The target was a PRC-barrel domain-containing protein from Bacillota.

Target sequence: MVKTSDLKEKEVINIRDGSRLGLIYDIEIDLNRGVVEAVYIPGSSRLLSFFGRNDEYVIRWEDIIKIGKDVILVDYDTNSNRSRKNIDLEE

Starting nanobody, numbered sequentially along the chain: QLQLQESGPGLVKPSETLSLTCTVSGGSVSDGFTLWGWIRQPPGKGLEWIGHIFHGGYTIYNPSLENRVTISVDTSKNQFSLKLSSVTAADTAVYYCARMHIDDDTAEISDYRGQGTLVTVSS

Predicted starting complex, target first:
């Protein structure tokens, strides 16, 4: 059993290259199915924020490989720049 | 205390499969926060990551090689292996087995690399 507050305290690490992505700040839930779809981690690019765009990492639940005590291991593929289209598709 | 030792043929013919084994001592291939992998350095070039295998068999491969690469674990021998199919002269390199360990308490990442073994692809 894991509370969302517990998840937000864990450092997210990309096992593809060993980079630290940061902490989860938001969690997307599909209410019709009762499942977590994705977790959101803020980006750090000040230039993108200046243009009014959010530079964030969107990690699909299936790309979470292991949840440890103080870390979350994910496989984040930079070639799959599949920004969440769920806003457009969840009609 | 941790040691990684590469073994396998130093000469491979073009179009055949390059096969290497890494023997782990001073640690376990079944560790739940450790990735076991392979990197290579072609002559006169930088290091190129090949891939990792995580506990439970989860693999991550360099996209440029993924169609030709297989990494696997033999827990009974405390070994992991690399198979790279359809080799060419471009695959000539020093091959290293590697460990990436993630400390679940501190989120610190530490790397360890074997001594390396030269594999030459030649007729």

All structures and effects on binding described here were a prediction model's estimates, presumably reasonable but never measured.

The first candidate carried D105E in CDR3, which, per the model, probably left affinity about the same. D105 had formed a salt bridge with target K69 while sitting near the like charge of target D70. The longer glutamate only grazed both, so an attraction and a repulsion may have faded together. The starting design remained the incumbent, the best design so far.

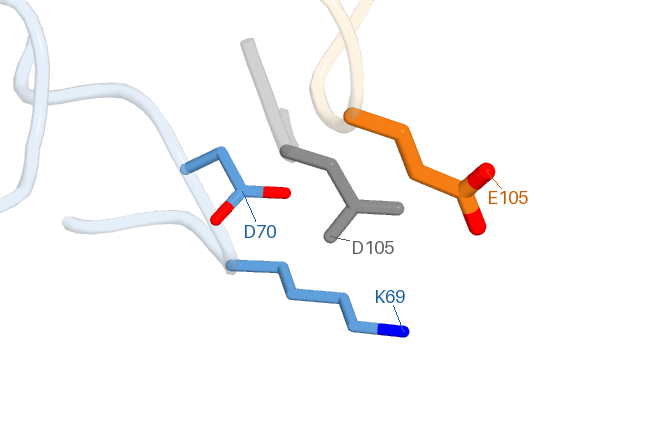
D105E, with the old side chain in gray, the new one in orange, and target K69 and D70 in blue. Each close-up shows one of several predicted models, with close polar atoms joined by dashes; the discussion ignores those that don't recur across predictions.

With I102L, also in CDR3, the predicted interaction was severely undermined. I102 had rested against target L73, whereas the leucine variant could not be placed with confidence. Leucine is as large and hydrophobic as isoleucine but branches farther from the backbone, so shape may matter here, although there were no reliable new contacts to confirm it. I102 stayed.

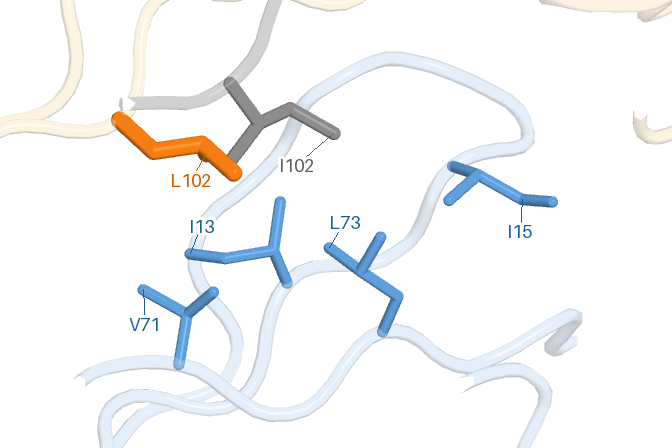
I102L with target I13, I15, V71 and L73.

The L35D substitution in CDR1 sharply reduced predicted affinity and was discarded. L35 had packed against target I15, and the model found no convincing arrangement with aspartate in its place. Burying a carboxylate against a hydrocarbon side chain strips away its water without supplying a polar partner, which plausibly accounted for the loss.

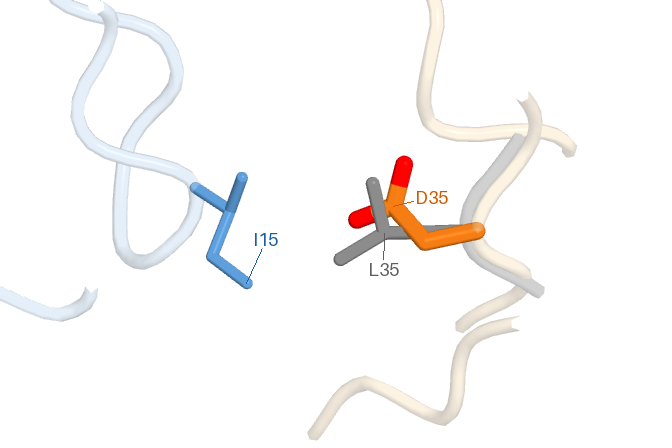
L35D near target I15, with the variant laid onto the earlier design's pose.

With I109V in CDR3, computed affinity increased relative to the incumbent. Valine, shorter by one carbon, lay against target G18 just as isoleucine had, and binder M100 gained a contact with that same glycine. The smaller side chain may have let the loop settle more closely. This candidate became the incumbent.

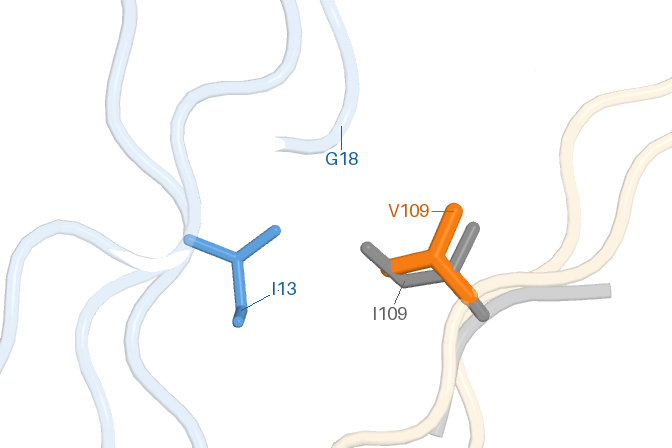
I109V with target I13 and G18.

The predicted effect of A107Q in CDR3 was a reduction in binding. A107 had touched target E11 and hydrogen-bonded through its backbone to target R20. Glutamine kept the E11 contact, reached target V71 and bonded to the backbone of target D70, but the R20 bond disappeared. The new contacts apparently did not repay the cost of fitting a longer side chain, and alanine was retained.

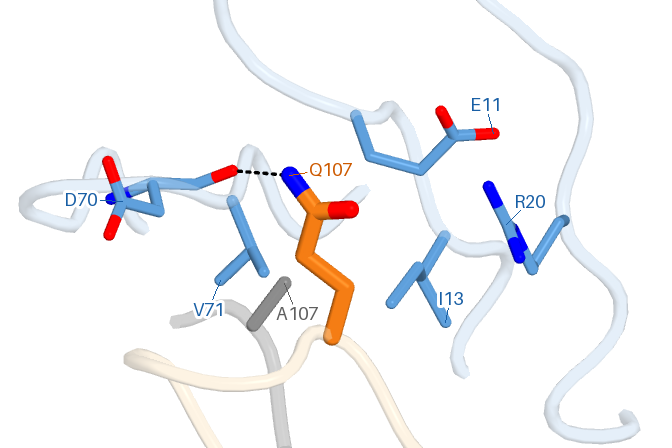
A107Q among target E11, I13, R20, D70 and V71.

Per the model, F33I in CDR1 together with F54L in CDR2 probably lowered affinity. F33 had spread across target K66, G68, V71 and L73, while isoleucine reached only K66. F54 had covered target I65 and L73, while leucine merely brushed I65. The bond from binder A107 to target R20 also vanished. Losing the broad aromatic faces likely thinned the hydrophobic packing, but neither mutation could be blamed alone. Both were dropped.

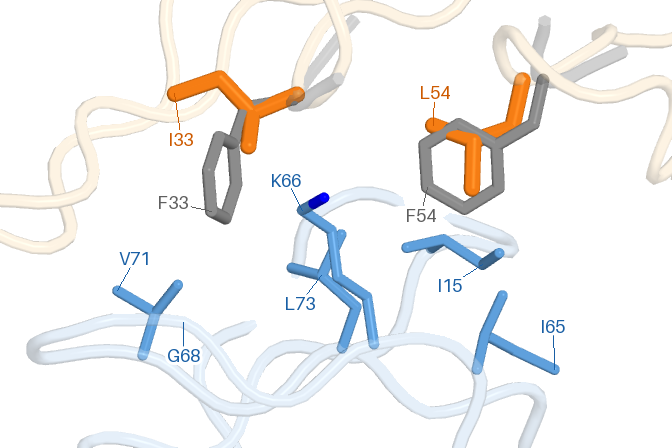
F33I and F54L with target I15, I65, K66, G68, V71 and L73.

When Y58F in CDR2 was paired with D105S in CDR3, the modelled interaction was undermined. Phenylalanine preserved the tyrosine's contacts with target I15, I65 and D75, but had no hydroxyl to hydrogen-bond with D75. Serine removed a like charge near target D70 and scarcely touched that residue. The missing bond was a plausible cause, though this candidate could not separate the two mutations. Neither was kept.

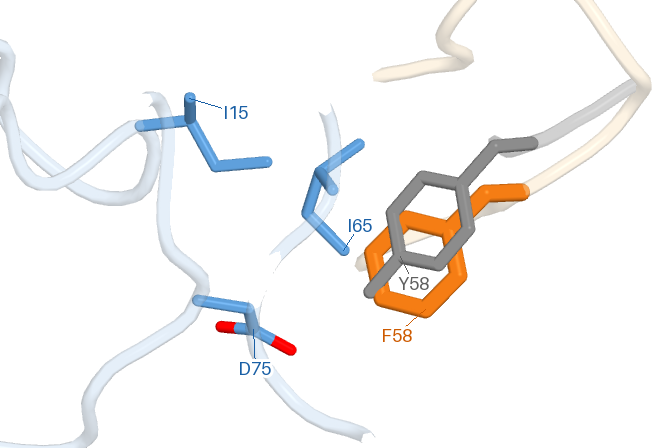
Y58F with target I15, I65 and D75.

The D105E substitution, now made alongside V109, was roughly neutral for predicted affinity. In this incumbent, D105 sat near target D70 without bridging to target K69, and glutamate established that salt bridge. Charge pairs often gain little over contact with water, which may be why it brought no clear benefit. D105 stayed.

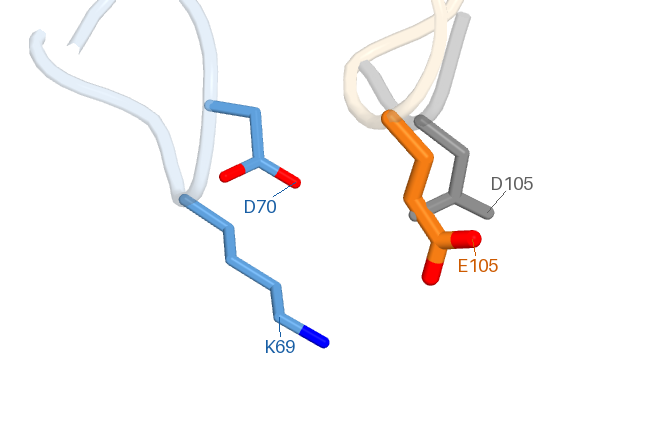
D105E near target K69 and D70, with the old binder laid onto the new pose.

With H55D in CDR2 and M100R in CDR3, expected affinity rose above the incumbent's. H55 had made no consistent contact, whereas aspartate formed a salt bridge with target K66. M100 had leaned on target I15 and G18, whereas arginine lay along target D17 and G18 and hydrogen-bonded to the backbone of target R16. Either new polar interaction could have helped, and both mutations were carried forward.

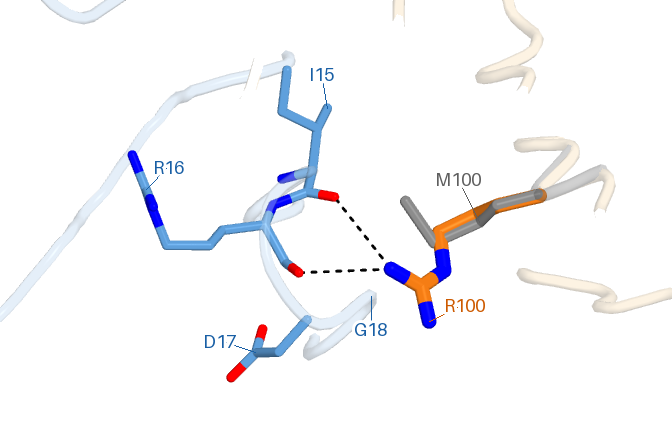
M100R beside target I15, R16, D17 and G18, with the old binder laid onto the new pose.

The computed effect of the reversion R100M, judged against the new incumbent, was about neutral. Methionine gave up the backbone hydrogen bond and returned to target I15 and G18, while binder V109 picked up target I13. This suggested that arginine was dispensable and that H55D had supplied much of the preceding gain. However, the bridge from D55 to target K66 also disappeared, so the contacts did not fully explain the result. The incumbent kept R100.

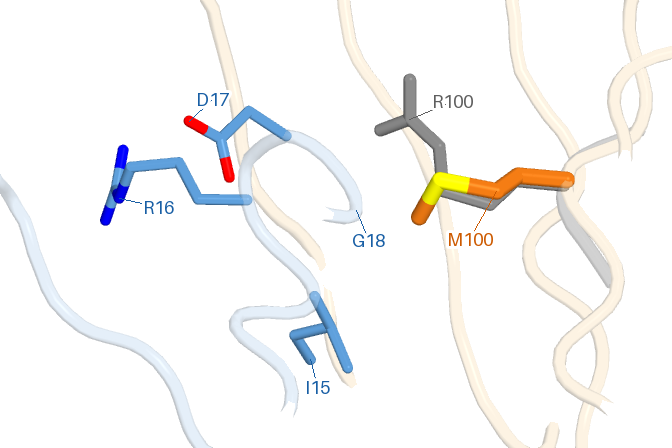
R100M with target I15, R16, D17 and G18.

Per the model, combining F54L and D55E in CDR2 probably did little to affinity. F54 had contacted target I15, I65, K66 and L73, and leucine retained only L73. Glutamate maintained the salt bridge to target K66. Either both mutations mattered little or their effects cancelled, and the incumbent stood.

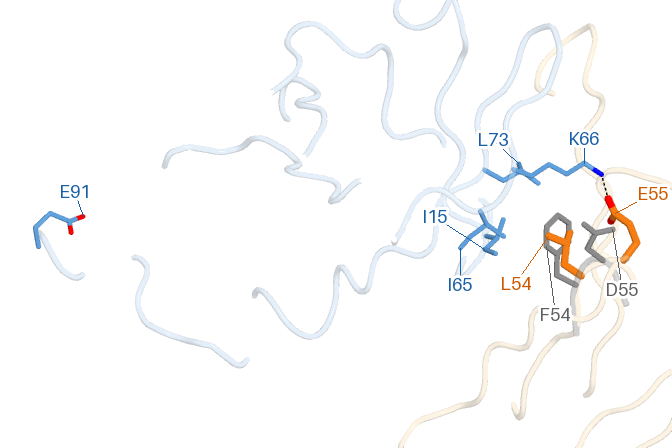
F54L and D55E with target I15, I65, K66, L73 and E91.

Owing to Y58N, the predicted interaction was greatly weakened. Tyrosine had packed against target I15, I65 and D75 and hydrogen-bonded to D75, while asparagine made no lasting contact. Binder I60 traded target R16 for I65, and binder G32 lost a backbone hydrogen bond to target K66. A short amide apparently could replace neither the ring's surface nor the hydroxyl's reach, so Y58 remained.

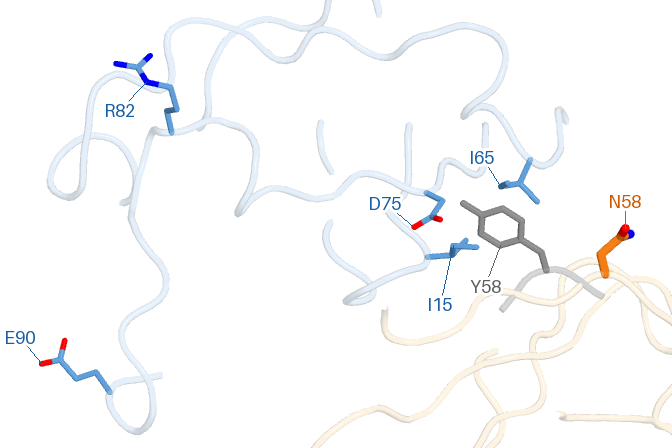
Y58N with target I15, I65, D75, R82 and E90.

The D55E substitution on its own enhanced predicted affinity and gave a new incumbent. Glutamate kept aspartate's salt bridge to target K66 and also packed against that lysine, although binder G32 lost its backbone bond to it. The extra methylene probably allowed a snugger pairing. This result also implied that F54L had offset a benefit when the two were combined.

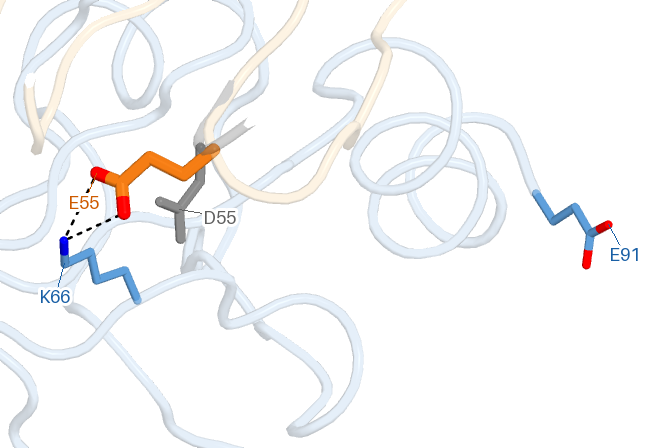
D55E with target K66 and E91.

With L35A in CDR1, modelled affinity decreased relative to the incumbent. Alanine lost leucine's steady contact with target I15. Binder F54 gained a contact there, but binder R100 lost its hydrogen bond to the I15 backbone. Since both alanine and aspartate fared poorly, position 35 seemed to need hydrophobic bulk, beyond simply being uncharged. Leucine was kept.

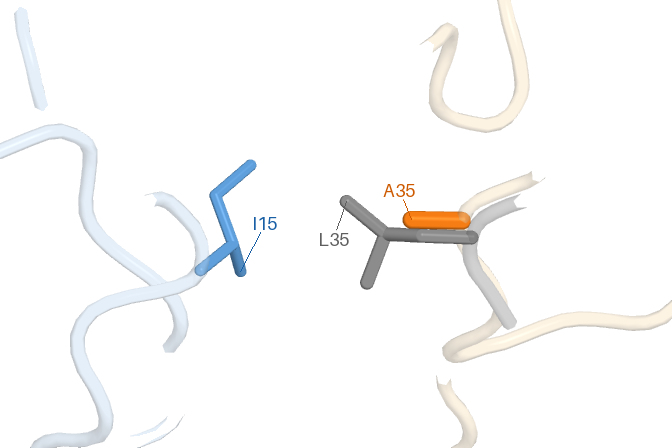
L35A beside target I15.

The predicted effect of G32Y in CDR1 with F54V in CDR2 was a large reduction in binding. G32 had only skimmed target K66, and tyrosine did no more than skim target G68 and K69. Valine held on to target I65 and K66 but lost L73. Elsewhere, binder R100 lost its packing with target D17 and G18, and binder I102 with target V71, despite new contacts from binder E55 and A107. The disturbance thus seemed to spread into CDR3, though each mutation's share was unclear. Neither was adopted.

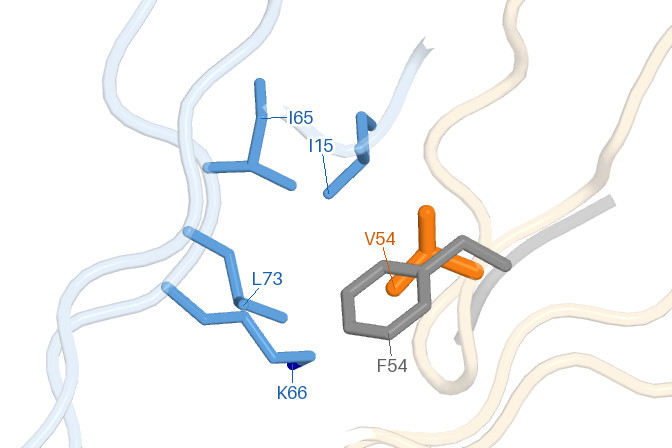
F54V with target I15, I65, K66 and L73.

Per the model, Y58F alone probably lowered affinity. The ring still lay against target I65 and D75, but the hydrogen bond to D75 was gone. With no accompanying mutation, this pointed to the hydroxyl itself as useful, consistent with the larger loss when asparagine removed the ring too. Tyrosine stayed.

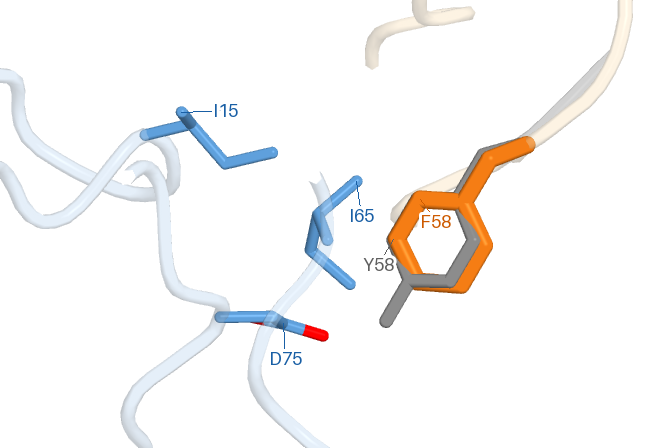
Y58F beside target I15, I65 and D75.

The best design overall carried H55E, M100R and I109V. It was predicted to bind far better than the start, with moderate confidence in its modelled interface.

Its sequence was: QLQLQESGPGLVKPSETLSLTCTVSGGSVSDGFTLWGWIRQPPGKGLEWIGHIFEGGYTIYNPSLENRVTISVDTSKNQFSLKLSSVTAADTAVYYCARRHIDDDTAEVSDYRGQGTLVTVSS

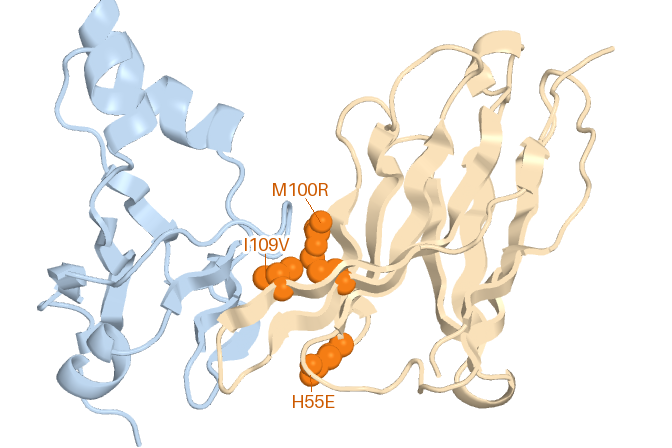
The whole final complex, with the target in pale blue, the binder in pale orange, and the side chains changed by H55E, M100R and I109V as orange spheres.

Taken together, the predictions favored a binder that covered the target's hydrophobic I13, I15, I65, V71 and L73 with well-fitted side chains. That meant leucine at 35, isoleucine at 102 and phenylalanine at 54 and probably 33, although the phenylalanines were only changed alongside other mutations. Around this patch, they favored tyrosine at 58 to hydrogen-bond with target D75, and an acid at 55, preferably glutamate, to pair with target K66. Binder I60 and D104, the latter bonding to the target backbone from K69 to V71, also formed part of the interface but were never varied.

In CDR3, the smaller options, alanine at 107 and valine at 109, were preferred, while position 100 accepted methionine or arginine and position 105 either acid. The predictions argued against a small or acidic residue at 35, leucine at 102, glutamine at 107, trimming the aromatic rings to aliphatic side chains, and removing even the hydroxyl from Y58.